Antibody variants against a DUF6894 domain-containing protein

The target was a DUF6894 domain-containing protein from Rhizobiaceae.

Target sequence, possibly a single domain: MPLTEMHRYFFHIRECNGLELDDEGIEFADDVAARFGAISAAKEMVVEAVTCDLKIDGRQLEVMSASGELVAVIPLRSVIKV

Starting antibody Fv, with VH and VL each numbered sequentially: VH: QVQLQESGPGLVKPSETLSLTCTVSGFSVSKASLHWVRQAPGKGLEWLGVIRESGSINYNTPFTSRLTISVDTSKNQFSLKLSSVTAADTAVYYCARAEHGAFEHWGQGTLVTVSS VL: EIVLTQSPDFQSVTPKEKVTITCRASQSVFTNLHWYQQKPDQSPKLLIKHASVLESGIPSRFSGSGSGTDFTLTINSLEAEDAATYYCQQVQKDIYTFGQGTKLEIK

The two are predicted to dock like this:
Amino acid sequence: MPLTEMHRYFFHIRECNGLELDDEGIEFADDVAARFGAISAAKEMVVEAVTCDLKIDGRQLEVMSASGELVAVIPLRSVIKV
Amino acid sequence: QVQLQESGPGLVKPSETLSLTCTVSGFSVSKASLHWVRQAPGKGLEWLGVIRESGSINYNTPFTSRLTISVDTSKNQFSLKLSSVTAADTAVYYCARAEHGAFEHWGQGTLVTVSS
Amino acid sequence: EIVLTQSPDFQSVTPKEKVTITCRASQSVFTNLHWYQQKPDQSPKLLIKHASVLESGIPSRFSGSGSGTDFTLTINSLEAEDAATYYCQQVQKDIYTFGQGTKLEIK
């Protein structure tokens, strides 16, 4: 049976006044895997923000497929359990 | 400098096949998301289909039985064939390159008239 | 399929005024919505990408906002050369769609 095909996803970072495009991308097996990877990345960004006394609100990851479709939007605040 | 240019016959008879070529420069046709979009006179924009750098192709639903998009890497071109045309297929045809789902680069467009 | 409905279809506007054009999506497109300007006998030109990001070379009087289903293109101080037809566009499930267009004319 053929191995799982990999697909390229882009983790764009939206700030209050702009969008930082990810032109390199990261390969994942599917949308679910990409979403999990983005949640993990958002957690790392929250840890860095807390450590460096940086703002979290107004920031989010926008997960885009190679077809230009947004498959997930992950506000940094959403990965914090309180 | 990124450029796209459409070429092909401006007049096509009903029931025949409309055939267009887009010649690109400033990038390789194999390294981009490349699209066909058309606009009937006095009407809005209508997306036809895409070929991606992966080689995957998708067509807008109404065109799945009539539309073929192909690429010729050696000539740095991609092409459109639309079979069984009618007067409703009279339009300006654009080729375009997308970046992250937005059409950042467009050709000048070429009018194709379907008429006896 | 996601339908994009623009409002108004047509607007006659006075130079120096603020103009707003709306685009409503039949389902959420998040922030994945783009705006184009098309002048007569010309190709469309990208103005705003990803709801609010101004394309390079576009005057700062243009701005975009919105997320989900409701989006707005704003021209903060209309210039005569802004007379054109404006389209919104989205992509979901590998299908690209445009709104029906909004034509701006100068009074």

All structures and outcomes below were computed from a model, and none was verified by measurement.

The first candidate made two replacements in the starting template, VH Ser33Asn and VL Gln92Ser. Ser33 had no stable contact with the target, while Gln92 lay against target Glu69. The pair came out behind in the prediction. No reliable binding pose emerged, and neither replacement could be blamed individually.

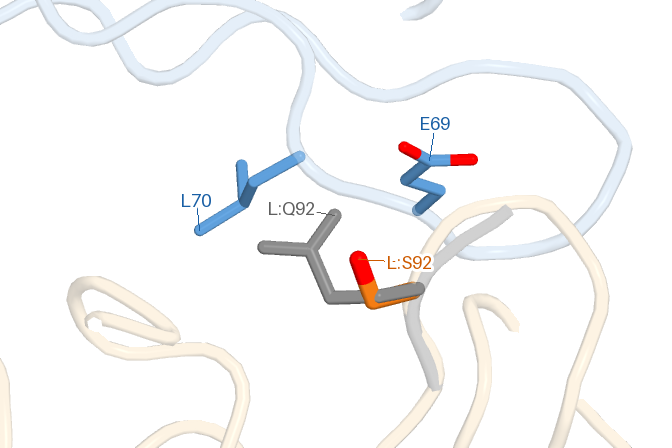
VL Gln92Ser overlaid on the template's pose, with the old side chain in gray, the new in orange, and target Glu69 and Leu70 in blue. Each close-up shows one of several predicted models, with close polar atoms joined by dashes; some don't hold up in repeat predictions, and the text doesn't count them.

VL Tyr96His changed a CDR-L3 residue that hydrogen-bonded to the backbone of target Ser67. Computed binding went down, and the antibody's placement became uncertain. The shorter histidine may have been unable to reach that backbone.

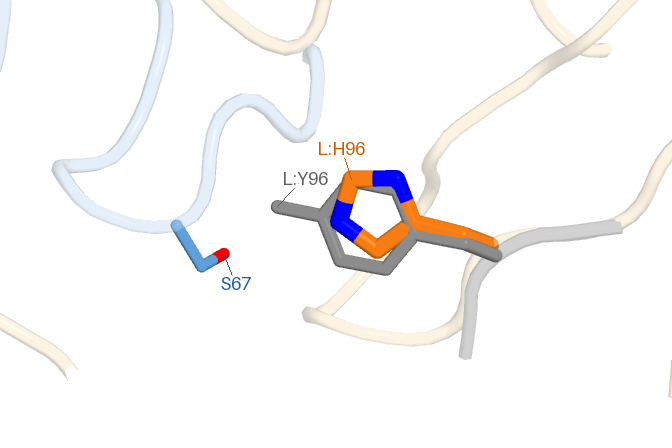
VL Tyr96His overlaid on the template's pose, beside target Ser67.

VL Asn32Ser shortened a CDR-L1 side chain that hydrogen-bonded to the backbone of target Gly68 and rested on target Leu70. The modelled interface improved greatly, and this candidate became the template. Serine made the same contacts, so these did not explain the gain; perhaps the smaller residue fitted the target loop more easily.

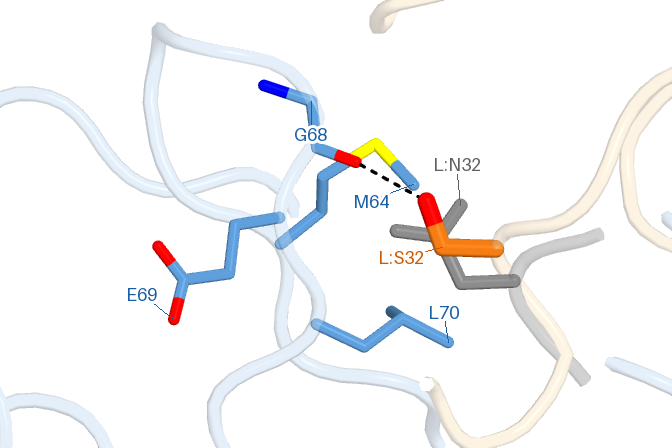
VL Asn32Ser with target Met64, Gly68, Glu69 and Leu70.

VL Thr31Val altered the neighboring residue, which lay against target Arg14 and hydrogen-bonded to both Arg14 and Glu62. The candidate underperformed badly in silico and had no dependable pose. Valine resembles threonine in shape but has a methyl in place of the hydroxyl, which pointed to lost hydrogen bonding as the cause.

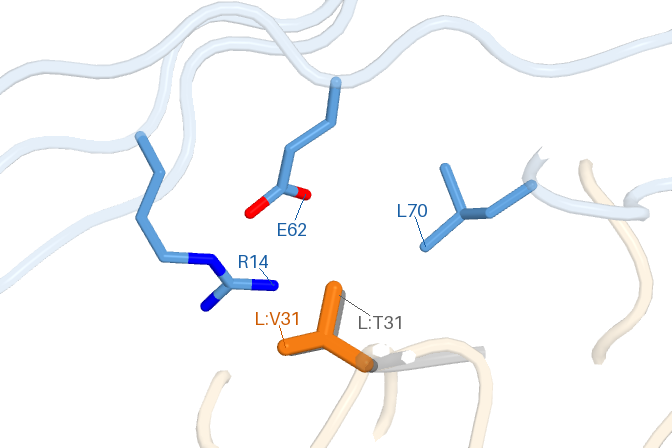
VL Thr31Val with target Arg14, Glu62 and Leu70.

In CDR-H2, VH Arg52Tyr replaced an arginine that leaned on target Ser67. Computed binding went up, and the tyrosine was carried forward. It met the same serine, possibly offering a firmer surface than the flexible, charged arginine had.

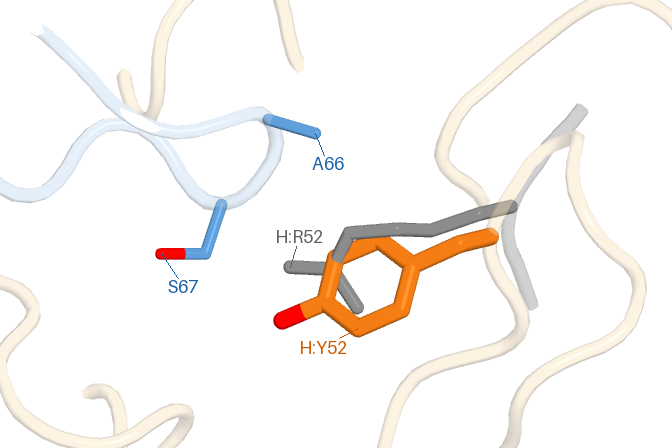
VH Arg52Tyr with target Ala66 and Ser67.

VL Asp94Tyr changed a CDR-L3 residue that only grazed target Ser67 and Glu69. The replacement was predicted to be very harmful, leaving the complex poorly defined. Such faint contacts did not account for the loss, although the ring's bulk or the missing charge might have mattered.

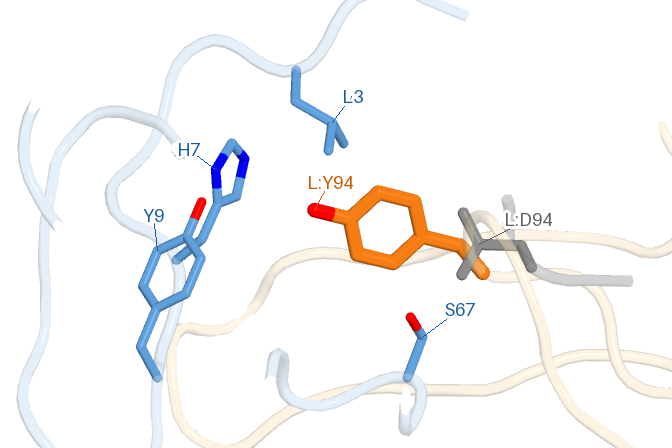
VL Asp94Tyr with target Leu3, His7, Tyr9 and Ser67.

The next candidate combined VL Val29Ile with the reversion VL Ser32Asn. Val29 had no lasting target contact, whereas Ser32 bonded to the backbone of target Gly68 and touched target Leu70. Computed binding was essentially unchanged, and the template was kept. Asn32 preserved those contacts, and Ile29 brushed Leu70. Since serine had earlier been much preferred at position 32, the two replacements may have offset each other.

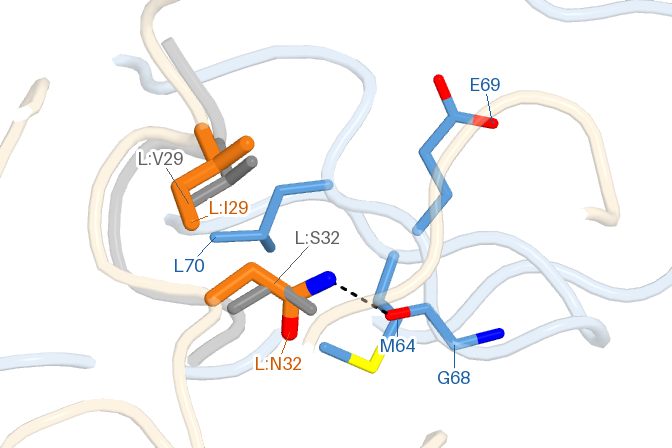
VL Val29Ile and Ser32Asn with target Met64, Gly68, Glu69 and Leu70.

VH Tyr52Asn was paired with VH Gly101Thr. Tyr52 rested on target Ser67, and Gly101, in CDR-H3, lightly touched target Ser67 and Gly68. The modelled interface deteriorated sharply, with no trustworthy pose. Loss of the aromatic surface, crowding at the former glycine, or both could have been responsible.

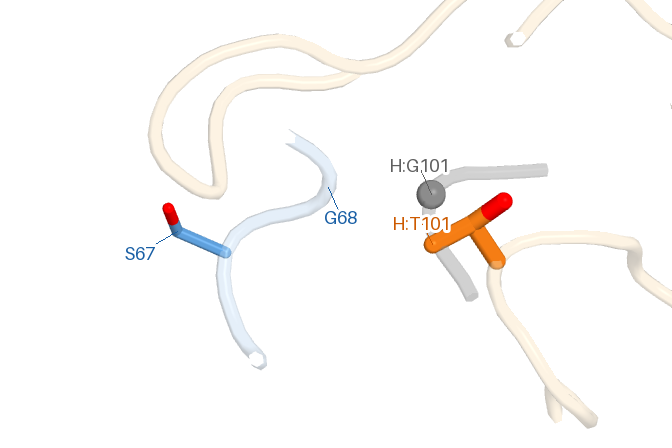
VH Gly101Thr with target Ser67 and Gly68.

VH Gly101Tyr changed only that glycine, at the edge of target Ser67 and Gly68. This candidate came out far behind in the prediction and could not be placed reliably. There was probably too little room for a ring, or CDR-H3 needed a backbone shape that glycine adopts most easily.

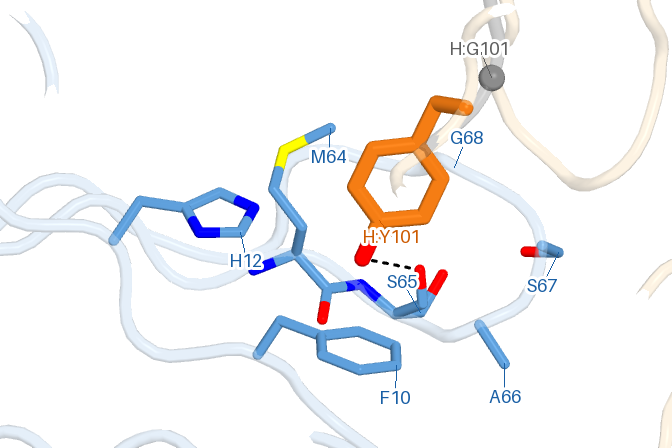
VH Gly101Tyr with target Phe10, His12 and Met64 through Gly68.

VL Val91Ser replaced a CDR-L3 valine that sat against target Ser67 and Gly68. Computed binding fell steeply, and the model settled on no clear arrangement. A small polar serine presumably could not supply the nonpolar surface that valine presented to this loop.

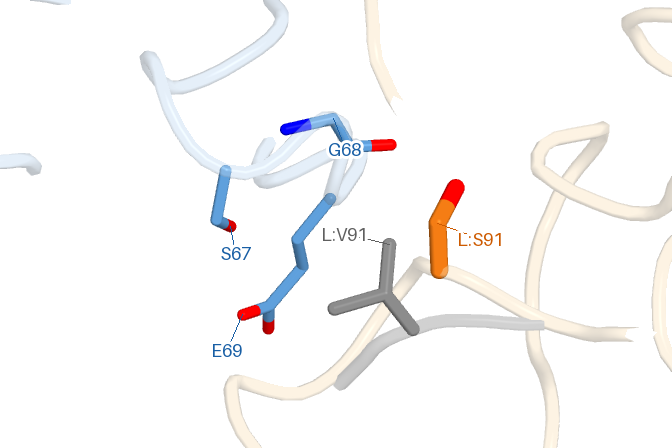
VL Val91Ser overlaid on the template's pose, with target Ser67, Gly68 and Glu69.

VL Val29Ile was then tried alone, enlarging a CDR-L1 residue with no persistent target contact. It outperformed the template in silico and was adopted. Ile29 only skimmed target Leu70, so the benefit may have come from better support of its own loop. The result also suggested that VL Ser32Asn had masked this gain earlier.

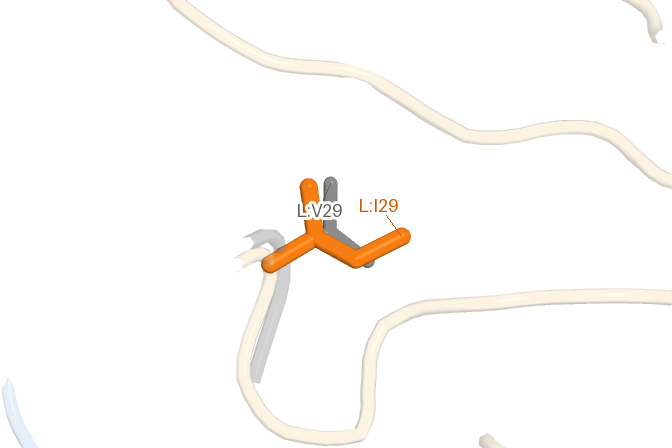
VL Val29Ile, with no target residue near enough to be drawn.

VL Phe30His and VL Thr31Arg came together. Phe30 covered target Leu70 and Val73, while Thr31 hydrogen-bonded to target Arg14 and Glu62. The combination was predicted to be severely harmful and gave no credible pose. Histidine is less suited to a hydrophobic patch, and arginine would bring bulk and positive charge close to Arg14, but these possible costs could not be separated.

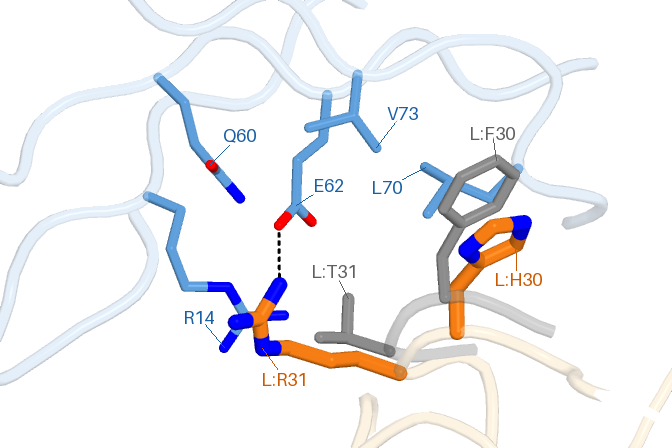
VL Phe30His and Thr31Arg with target Arg14, Gln60, Glu62, Leu70 and Val73.

In CDR-L2, VL Val53Phe enlarged a side chain in contact with target Leu19. The modelled interface deteriorated markedly. Phe53 still met Leu19, but VL His50 gained contact with target Leu21, and the hydrogen bond from VL Ser32 moved from the backbone of target Gly68 to that of Leu70. The ring seemed to have nudged the antibody into a less favorable fit.

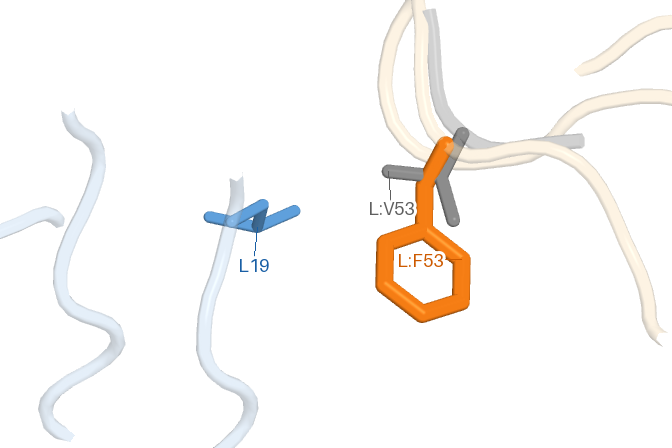
VL Val53Phe with target Leu19.

VL Gln92Ser, on its own, shortened the CDR-L3 residue lying against target Glu69. It was predicted to be harmless but no real help, and the template stood. Ser92 hydrogen-bonded to Glu69, which VL Val91 now touched as well. These new interactions may simply have balanced the lost glutamine packing.

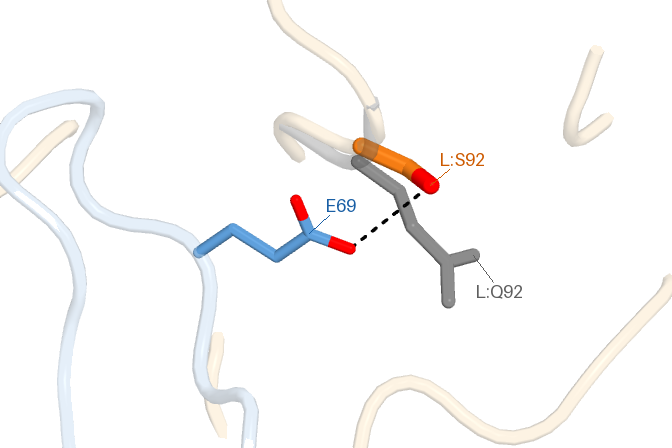
VL Gln92Ser with target Glu69.

Another candidate joined VH His100Tyr to VL Gln92Tyr. His100, in CDR-H3, nestled among target Phe10, His12, Leu21 and Met64 and hydrogen-bonded to target Asp23; Gln92 touched target Glu69. Computed binding dropped heavily, and the pose was unresolved. Tyrosine may have been too large for the histidine's site, though the VL replacement could also have contributed.

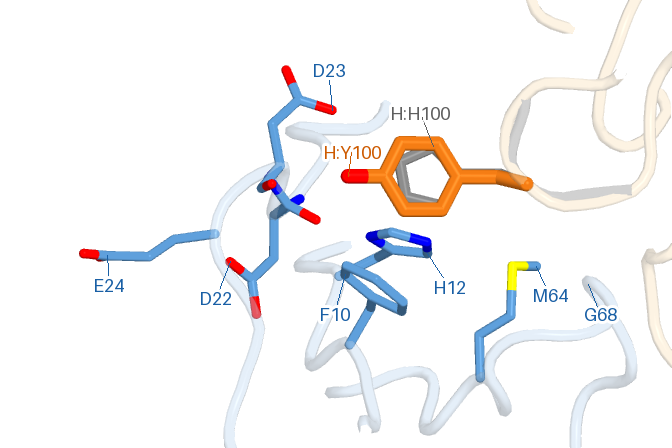
VH His100Tyr overlaid on the template's pose, with target residues including Phe10, His12, Asp23 and Met64.

VH Ser33Asn and VL Gln92Ser were combined again on the current template, where Ser33 still lacked a regular partner and Gln92 lay against target Glu69. The pair came out ahead in the prediction, and both were retained. Asn33, in CDR-H1, hydrogen-bonded to the backbone of target Ala66, and Ser92 to Glu69. VL Val91 gained packing against Glu69, and VL Tyr96 against target Ser67. Because Gln92Ser alone had been neutral on this template, Asn33 probably supplied the gain, at least alongside Ser92. The same pair had set the starting design back, so its value apparently depended on the intervening replacements.

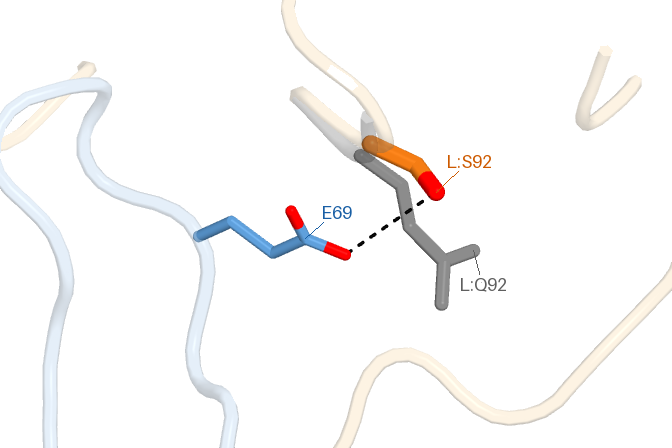
VL Gln92Ser beside target Glu69.

VL Ser52Pro replaced a CDR-L2 serine that hydrogen-bonded to target Arg14. The candidate underperformed in silico. Proline made only glancing contact with Arg14; it lacks a hydroxyl and restricts the backbone, either of which could have contributed.

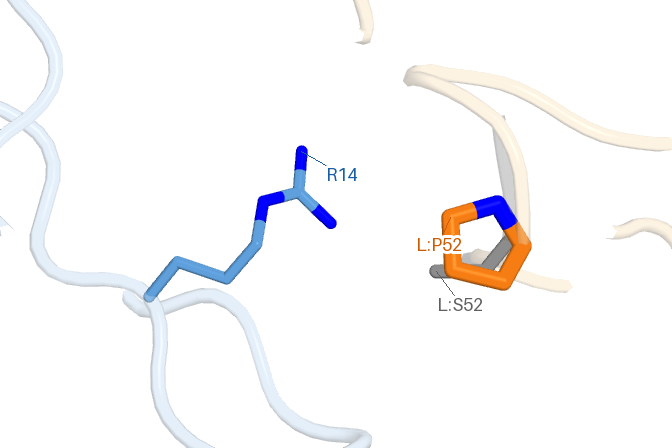
VL Ser52Pro with target Arg14.

VH His100Leu exchanged the histidine that bonded to target Asp23 and lay among target Phe10, His12, Leu21 and Met64. The replacement was predicted to be highly harmful, and no convincing pose remained. Hydrophobicity alone appeared insufficient here, since leucine offers neither a flat ring nor a side-chain hydrogen bond.

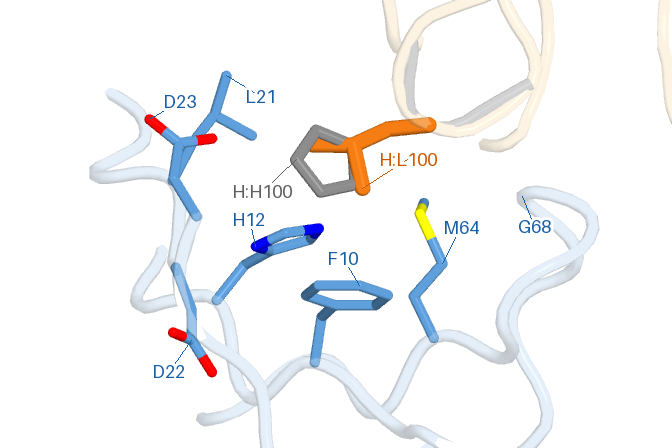
VH His100Leu overlaid on the template's pose, with target residues including Phe10, His12, Leu21, Asp23 and Met64.

The best design overall carried VH Ser33Asn and Arg52Tyr together with VL Val29Ile, Asn32Ser and Gln92Ser. It came out far ahead of the start in the prediction, with a confidently modelled interface.

Its sequence was: VH: QVQLQESGPGLVKPSETLSLTCTVSGFSVSKANLHWVRQAPGKGLEWLGVIYESGSINYNTPFTSRLTISVDTSKNQFSLKLSSVTAADTAVYYCARAEHGAFEHWGQGTLVTVSS VL: EIVLTQSPDFQSVTPKEKVTITCRASQSIFTSLHWYQQKPDQSPKLLIKHASVLESGIPSRFSGSGSGTDFTLTINSLEAEDAATYYCQQVSKDIYTFGQGTKLEIK

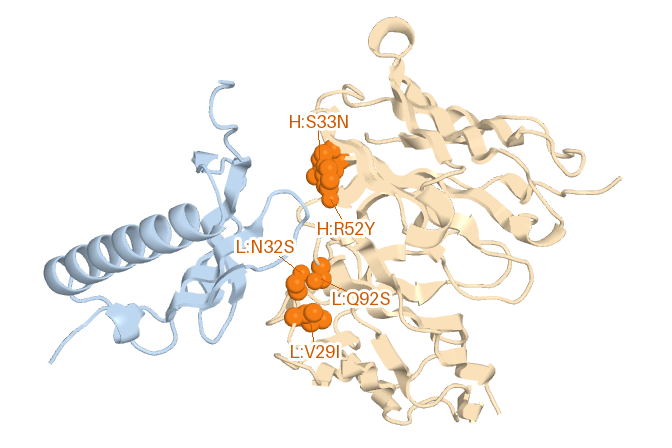
The whole final complex, with the target in pale blue, the antibody in pale orange and side chains that differ from the start as orange spheres.

Taken together, the predictions favored a binder that combined packing with well-placed hydrogen bonds across the target's strands. They preferred histidine at VH 100, against target Phe10, His12, Leu21 and Met64 and bonded to Asp23. Small hydroxyl-bearing residues suited VL 31 and 52 beside target Arg14, with Thr31 also reaching target Glu62. Nonpolar contact came from VL Phe30 on target Leu70 and Val73, a compact valine at VL 53 on target Leu19, and VL His50, which was never varied, on target Leu19 and Met64.

Along the target loop from Ala66 to Leu70, the predictions favored hydrogen bonds to the backbone from VH Asn33, VL Ser32 and VL Tyr96, with VH Tyr52 and VL Val91 providing packing and VL Ile29 at the margin. VL 92 accepted glutamine or serine beside target Glu69, which also bonded to the backbone of VL Lys93. The changes to avoid, by these predictions, were removing the established hydrogen-bonding groups, trading VL Val91 for a small polar residue, and introducing large rings at VH 101, VL 53 or VL 94, even where the original residue made little contact.